User: What is the target, and where does the binder sit on it?

Expert: It is the large ribosomal subunit protein bL25 (rplY) from Marinomonas sp. The modelled site combines several strand residues with a short helix and the acidic loop that follows it.

User: Here are the target and the starting antibody Fv.

Target: MSLSINAVARTQEGKGASRRLRNEGLVPAVIYGGETAPVSISFKDNELLKAVGTPGFLTGLVEVTVEGKTEQVLVKALQRHPSTGAVMHMDLQRAQADKAITTRVPLSFINAAQSEGVSKQGGRLTVESKLAEVRCLPANLPEVLTVDVIKGQLDQIFHLSDVILPEGVELVSLLKGEDHDQPIARIGKSKR

Starting Fv: VH: QVQLVQSGAEVKKPGASVKLSCKASGYTFTKYYINWVRQAPGKGLEWIARINPNSGKTTYNEKFKGRATLTADKSTSTAYMQLSSLRSEDTAVYFCARDTWTYEPSGFPEYFDYWGQGTTVTVSS VL: DIVMTQSPSSLSASVGDRVTITCKASQDISNNVAWYQQKPGKAPKALIYAASSLQSGVPDRFTGSGSGTDFTLTISSLQPEDFADYFCQQSYTTPRTFGGGTKVEIK

Here is the predicted structure of the unmutated complex.
Amino acid sequence: MSLSINAVARTQEGKGASRRLRNEGLVPAVIYGGETAPVSISFKDNELLKAVGTPGFLTGLVEVTVEGKTEQVLVKALQRHPSTGAVMHMDLQRAQADKAITTRVPLSFINAAQSEGVSKQGGRLTVESKLAEVRCLPANLPEVLTVDVIKGQLDQIFHLSDVILPEGVELVSLLKGEDHDQPIARIGKSKR
Amino acid sequence: QVQLVQSGAEVKKPGASVKLSCKASGYTFTKYYINWVRQAPGKGLEWIARINPNSGKTTYNEKFKGRATLTADKSTSTAYMQLSSLRSEDTAVYFCARDTWTYEPSGFPEYFDYWGQGTTVTVSS
Amino acid sequence: DIVMTQSPSSLSASVGDRVTITCKASQDISNNVAWYQQKPGKAPKALIYAASSLQSGVPDRFTGSGSGTDFTLTISSLQPEDFADYFCQQSYTTPRTFGGGTKVEIK
């Protein structure tokens, strides 16, 4: 399912211009990357608020239409007002079909309740990482990565190398070497 | 406060070896990786290797594999780098640096937050 | 190996000027970039990590931006203590690699 949102081009930049845009109900953003120059844009605050609340908007491919032209992008950075939670600014990266992208993907841990560690040994799954950074072509971008903990025992630690990877998807941390195969979850006695 | 204090300057002849030290204080030594980086005169920075002080595991830049050896002494909170078969091209300032990455889940901003003062190694005939 | 192409190699500026330094990575590295300041005879000092996060104790006139392949360090109003060398660094893969550096000199 592709997500889409309309934006308008802007030429006003800088701290003062961004504040004025936000006072007018607009959220400043930048589209960058690929072979074209960065484009300064704005979103209507109410439309952006709805979009940000939509599953997949912050973690998947999004279509942004600027002056009738549509681009595939990823949300790469988002600034929120610390007290209101309102989106203050967004950075968007262009996705090109033939070039690998790097982005964060949710982790889903399955079968914990059926594992011996949880069902028979008094353990509880503690999830320590909810996201993993992947590298893949845009067409291969998964919505979620699965970790099957059915064989989990009490005191077992699950690592990035336990993540089930679809074809064409790599974990960025593991590209850095075996010393980056960090824990992502554990089954332990968490009553302390 | 976090501090990395390196050993003093060295003058060596080609073919010799040098062993540099980096003493850490102000934090739990075994929690963070130690990296070694060099800077030749008028040149940029070049990453050599890193060590996990807890396990002793090392990762080397292929360019230095076979010549560089990293070790760590937990009891003295000191990391060491030995570089063998020195050549004039090895003349540089050698830095140790603490990596912010830890062997913990999620959120891994990897950069060097604290650096030693540097040790000058001069290799000349 | 990931090549970090930093520009310019040097620049001359006056106190109060806005200075922009860029780094281009040879492949998408997401936000895995840090920026360092180095004064003559001293070790580098971290300024920015994760492309845009300000290191504790660093003045807010330093701003980092970018993701993917193009990264920028901006000094909004240059101060006398900011005349130094600046380097970007990628942490996406081993070996870690640095940009060639930018010398910021007084005009």

How should I read the variants?

Expert: Structures and binding changes alike are computed predictions, not measurements. Each variant is compared with the current lead, initially the starting Fv. H: and L: mark the antibody's heavy and light chains, residues without a prefix are the target's, and numbering is sequential along each chain.

User: What does H:R50->H + L:R96->F do?

Expert: It ranks worse. In the starting Fv, H:R50 in CDR-H2 forms a salt bridge with D179 and hydrogen-bonds to the K176 backbone, while L:R96 in CDR-L3 has no consistent partner. The variant cannot be placed reliably on the target. Losing the salt bridge is a plausible cause, but neither substitution is tested alone.

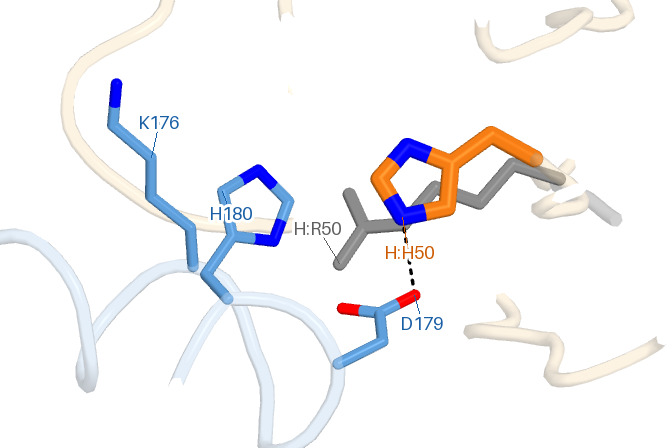
H:R50->H near K176, D179 and H180, with the old side chain in gray, the new one in orange and target residues in blue. In every panel, a dashed line is a polar contact in that particular model; only those that persist from model to model count as bonds in the text.

User: And H:P105->H + L:Q27->W?

Expert: Predicted affinity is essentially unchanged. In CDR-H3, proline rests against E128 and P183, whereas histidine only grazes Q182. In CDR-L1, tryptophan lies against R135, which glutamine hardly reaches, but L:S30 loses its hydrogen bond to E133. These changes may offset each other.

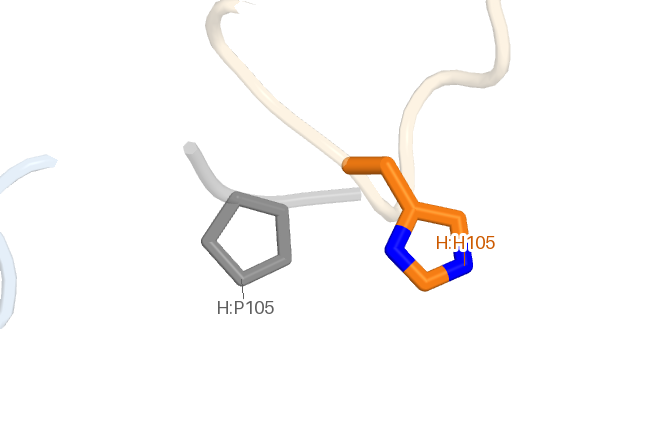
H:P105->H, with the old binder overlaid on the new pose and no target residue near enough to draw.

User: How about H:T59->Y + L:R96->Y?

Expert: This gives a large predicted gain and becomes the current lead. H:Y59 in CDR-H2 trades threonine's hydrogen bond to D179 for packing against G177. L:Y96 lightly brushes K176 and H180, and nearby L:T93 gains a hydrogen bond to the L175 backbone. A ring may fit the glycine well, and removing an arginine near K176 may ease repulsion, but the credit belongs to the pair.

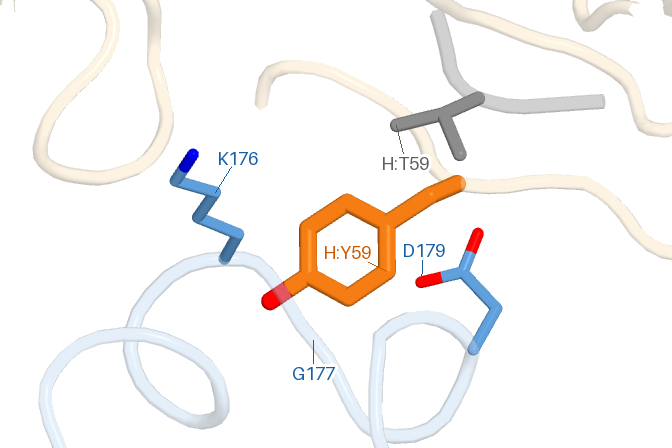
H:T59->Y beside K176, G177 and D179.

User: What happens with L:T93->K?

Expert: It ranks about the same. This CDR-L3 residue still leans on L175 as lysine but gives up the backbone hydrogen bond, suggesting that bond is dispensable.

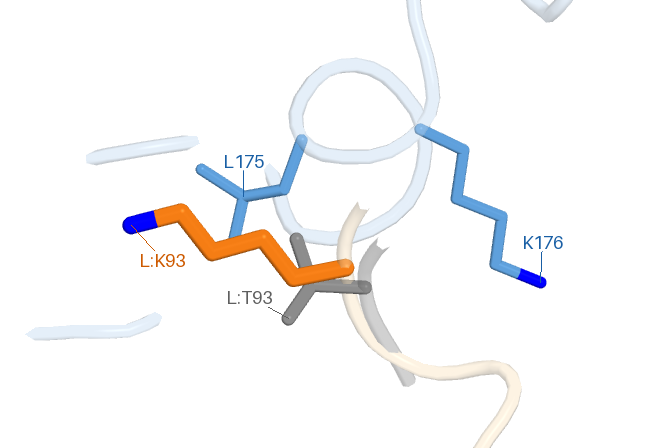
L:T93->K with L175 and K176.

User: And L:D28->V?

Expert: The modelled interface deteriorates sharply. The CDR-L1 aspartate hydrogen-bonds to Q93 and T102 and nestles against I101 and T102. Valine merely skims A100, and L:Y92 also loses its packing against T102. A nonpolar side chain cannot accept hydrogen bonds, which probably loosens this edge of the interface.

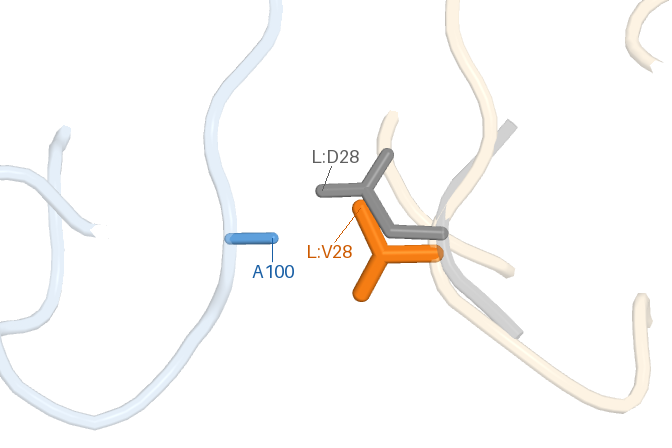
L:D28->V near A100, with the old binder overlaid on the new pose.

User: What about H:Y103->R?

Expert: There is no clear predicted change. The CDR-H3 tyrosine sits against P183, while arginine instead hydrogen-bonds to the D181 backbone, apparently an even exchange.

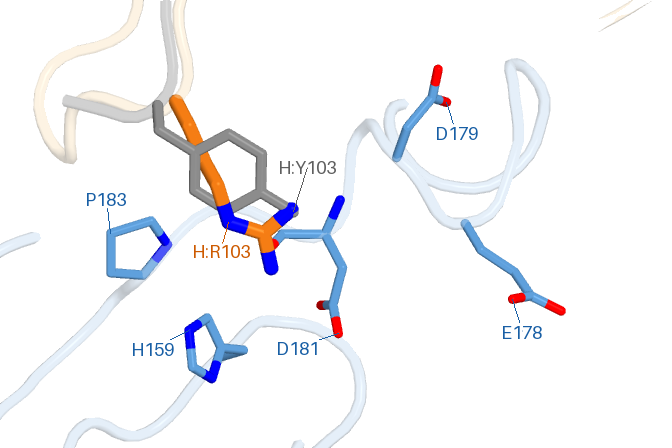
H:Y103->R among H159, E178, D179, D181 and P183.

User: How does L:T93->E fare?

Expert: Predicted affinity increases, making this the current lead. Glutamate keeps the packing against L175 and replaces threonine's backbone-directed hydrogen bond with a salt bridge to R135. L:Q27 also gains a hydrogen bond to R135. Since lysine here makes no difference, the negative charge is the likely advantage.

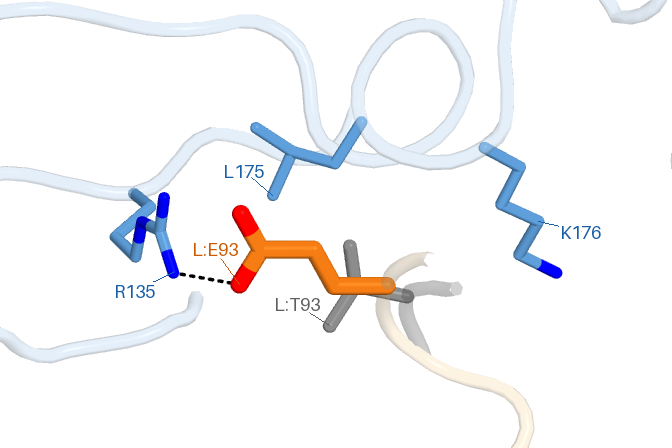
L:T93->E with R135, L175 and K176.

User: And H:E110->K?

Expert: It brings a large predicted loss. The CDR-H3 glutamate forms a salt bridge with K176 and a hydrogen bond with H180. With lysine, the complex is too uncertain for contacts to be read, but placing a positive charge opposite K176 plausibly turns attraction into repulsion.

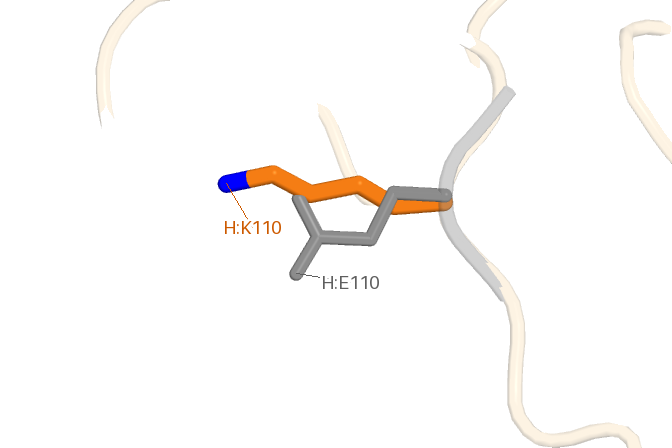
H:E110->K, with the old binder superimposed on the new pose and no target residue within drawing range.

User: What does H:Y103->W do?

Expert: The ranking holds steady. In the current lead, tyrosine hydrogen-bonds to H159 and the D181 backbone and touches P183. Tryptophan drops those bonds and spreads across D179, D181, Q182 and P183. Together with the arginine variant, this suggests a tolerant position.

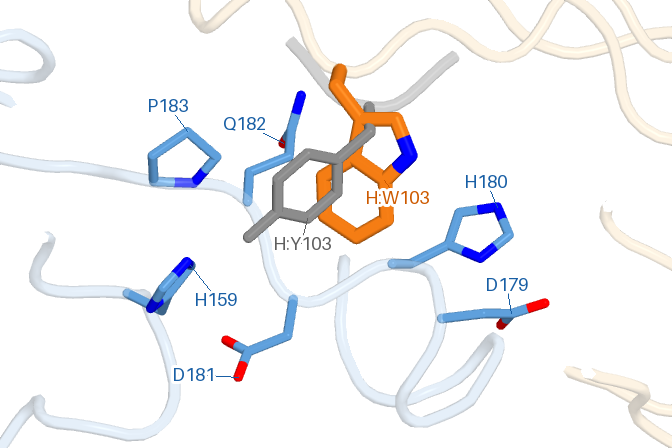
H:Y103->W with H159 and the stretch from D179 to P183.

User: How about L:N32->F?

Expert: It is expected neither to help nor to hurt. The CDR-L1 asparagine scarcely reaches E133 and V172's neighbourhood at K176, while phenylalanine settles against E133 and V172. However, the hydrogen bonds from L:Q27 to R135 and from the L:S91 backbone to K176 disappear, perhaps cancelling the added packing.

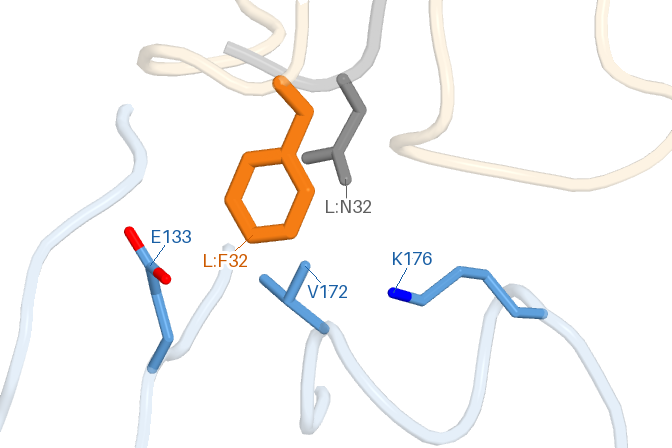
L:N32->F beside E133, V172 and K176.

User: And L:N32->Y?

Expert: The modelled interface improves, and this variant becomes the current lead. Tyrosine covers E133 and V172 as phenylalanine does, but also hydrogen-bonds to E133. Meanwhile H:E110 and L:Y96 close in on K176. The rings differ only by a hydroxyl, so giving the E133 carboxylate a polar partner probably explains the benefit.

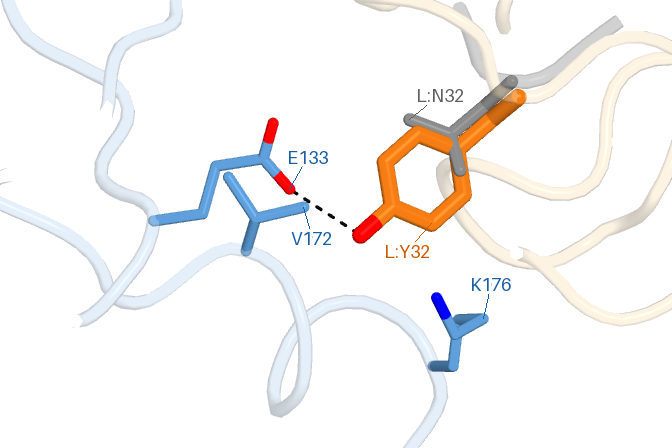
L:N32->Y beside E133, V172 and K176.

User: What happens with H:K57->N?

Expert: Predicted affinity stays level. The CDR-H2 lysine forms a salt bridge with E178, and asparagine finds no lasting contact. That charge pair seems to contribute little, as is common when water can readily solvate both partners.

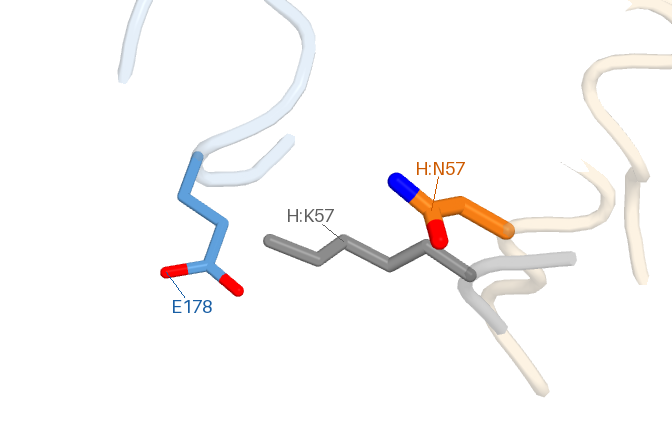
H:K57->N with E178.

User: What about H:Y33->T?

Expert: It ranks alongside the current lead. The CDR-H1 tyrosine presses against D179 and hydrogen-bonds to its side chain and backbone, whereas threonine makes only glancing contact. H:Y59 gains a hydrogen bond to the E178 backbone, but the contacts do not fully explain why so much can be given up.

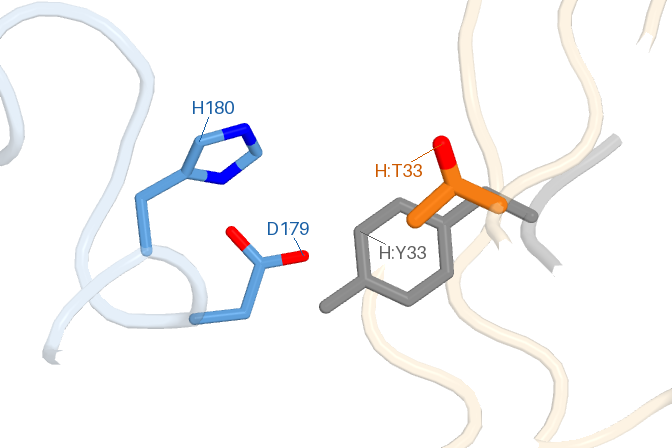
H:Y33->T near D179 and H180.

User: And H:Y59->H + L:S91->E?

Expert: Neither a gain nor a loss is predicted. H:Y59 lies along G177, E178 and D179 and hydrogen-bonds to the D179 backbone, while histidine only brushes this stretch. In CDR-L3, L:E91 keeps the hydrogen bond to K176 that serine makes through its backbone, which needs no particular side chain. Opposing effects could be hidden within the pair.

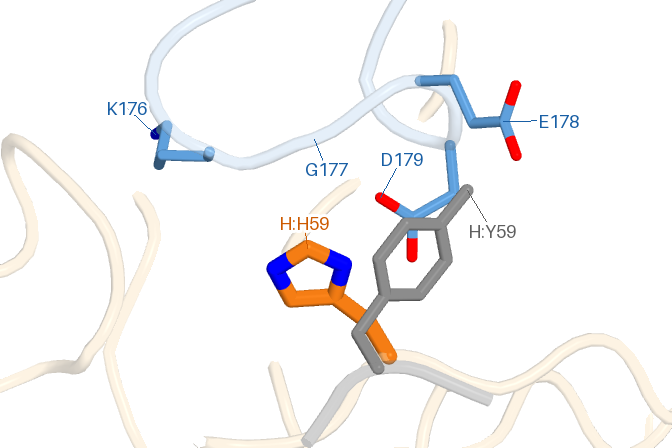
H:Y59->H along K176, G177, E178 and D179.

User: Which design ranks best overall?

Expert: The one carrying H:T59->Y + L:N32->Y + L:T93->E + L:R96->Y. It ranks far better than the starting Fv, and its interface is predicted with confidence.

Final Fv: VH: QVQLVQSGAEVKKPGASVKLSCKASGYTFTKYYINWVRQAPGKGLEWIARINPNSGKTYYNEKFKGRATLTADKSTSTAYMQLSSLRSEDTAVYFCARDTWTYEPSGFPEYFDYWGQGTTVTVSS VL: DIVMTQSPSSLSASVGDRVTITCKASQDISNYVAWYQQKPGKAPKALIYAASSLQSGVPDRFTGSGSGTDFTLTISSLQPEDFADYFCQQSYETPYTFGGGTKVEIK

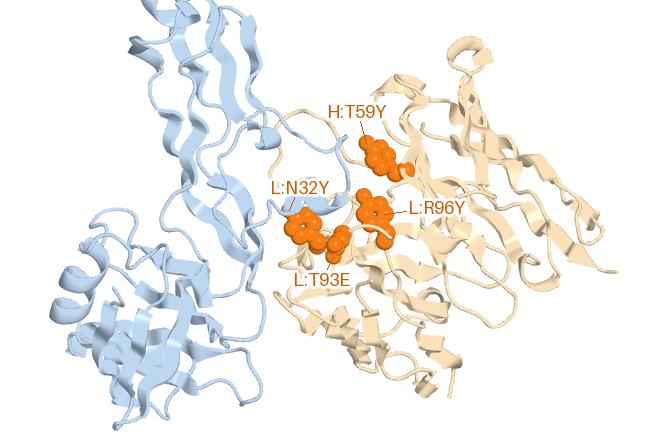
The whole final complex, with the target in pale blue, the binder in pale orange and side chains that differ from the start as orange spheres.

User: So what does this target want from a binder?

Expert: The predictions favor well-placed acidic side chains: H:E110 facing K176 and H180, L:D28 hydrogen-bonding to Q93 and T102, and L:E93 pairing with R135. They also favor tyrosine at L:32, where a ring can cover V172 while its hydroxyl meets E133. Tyrosines at H:59 and L:96, around K176 and G177, are favored as a pair, although their separate shares are unknown.

Keeping H:R50 opposite D179 looks prudent, though that evidence comes from a double substitution. H:Y33, H:K57 and H:Y103 tolerate the replacements tried, so a visible contact need not be an essential one. Above all, the predictions argue against a positive charge at H:110 or a nonpolar side chain such as valine at L:28.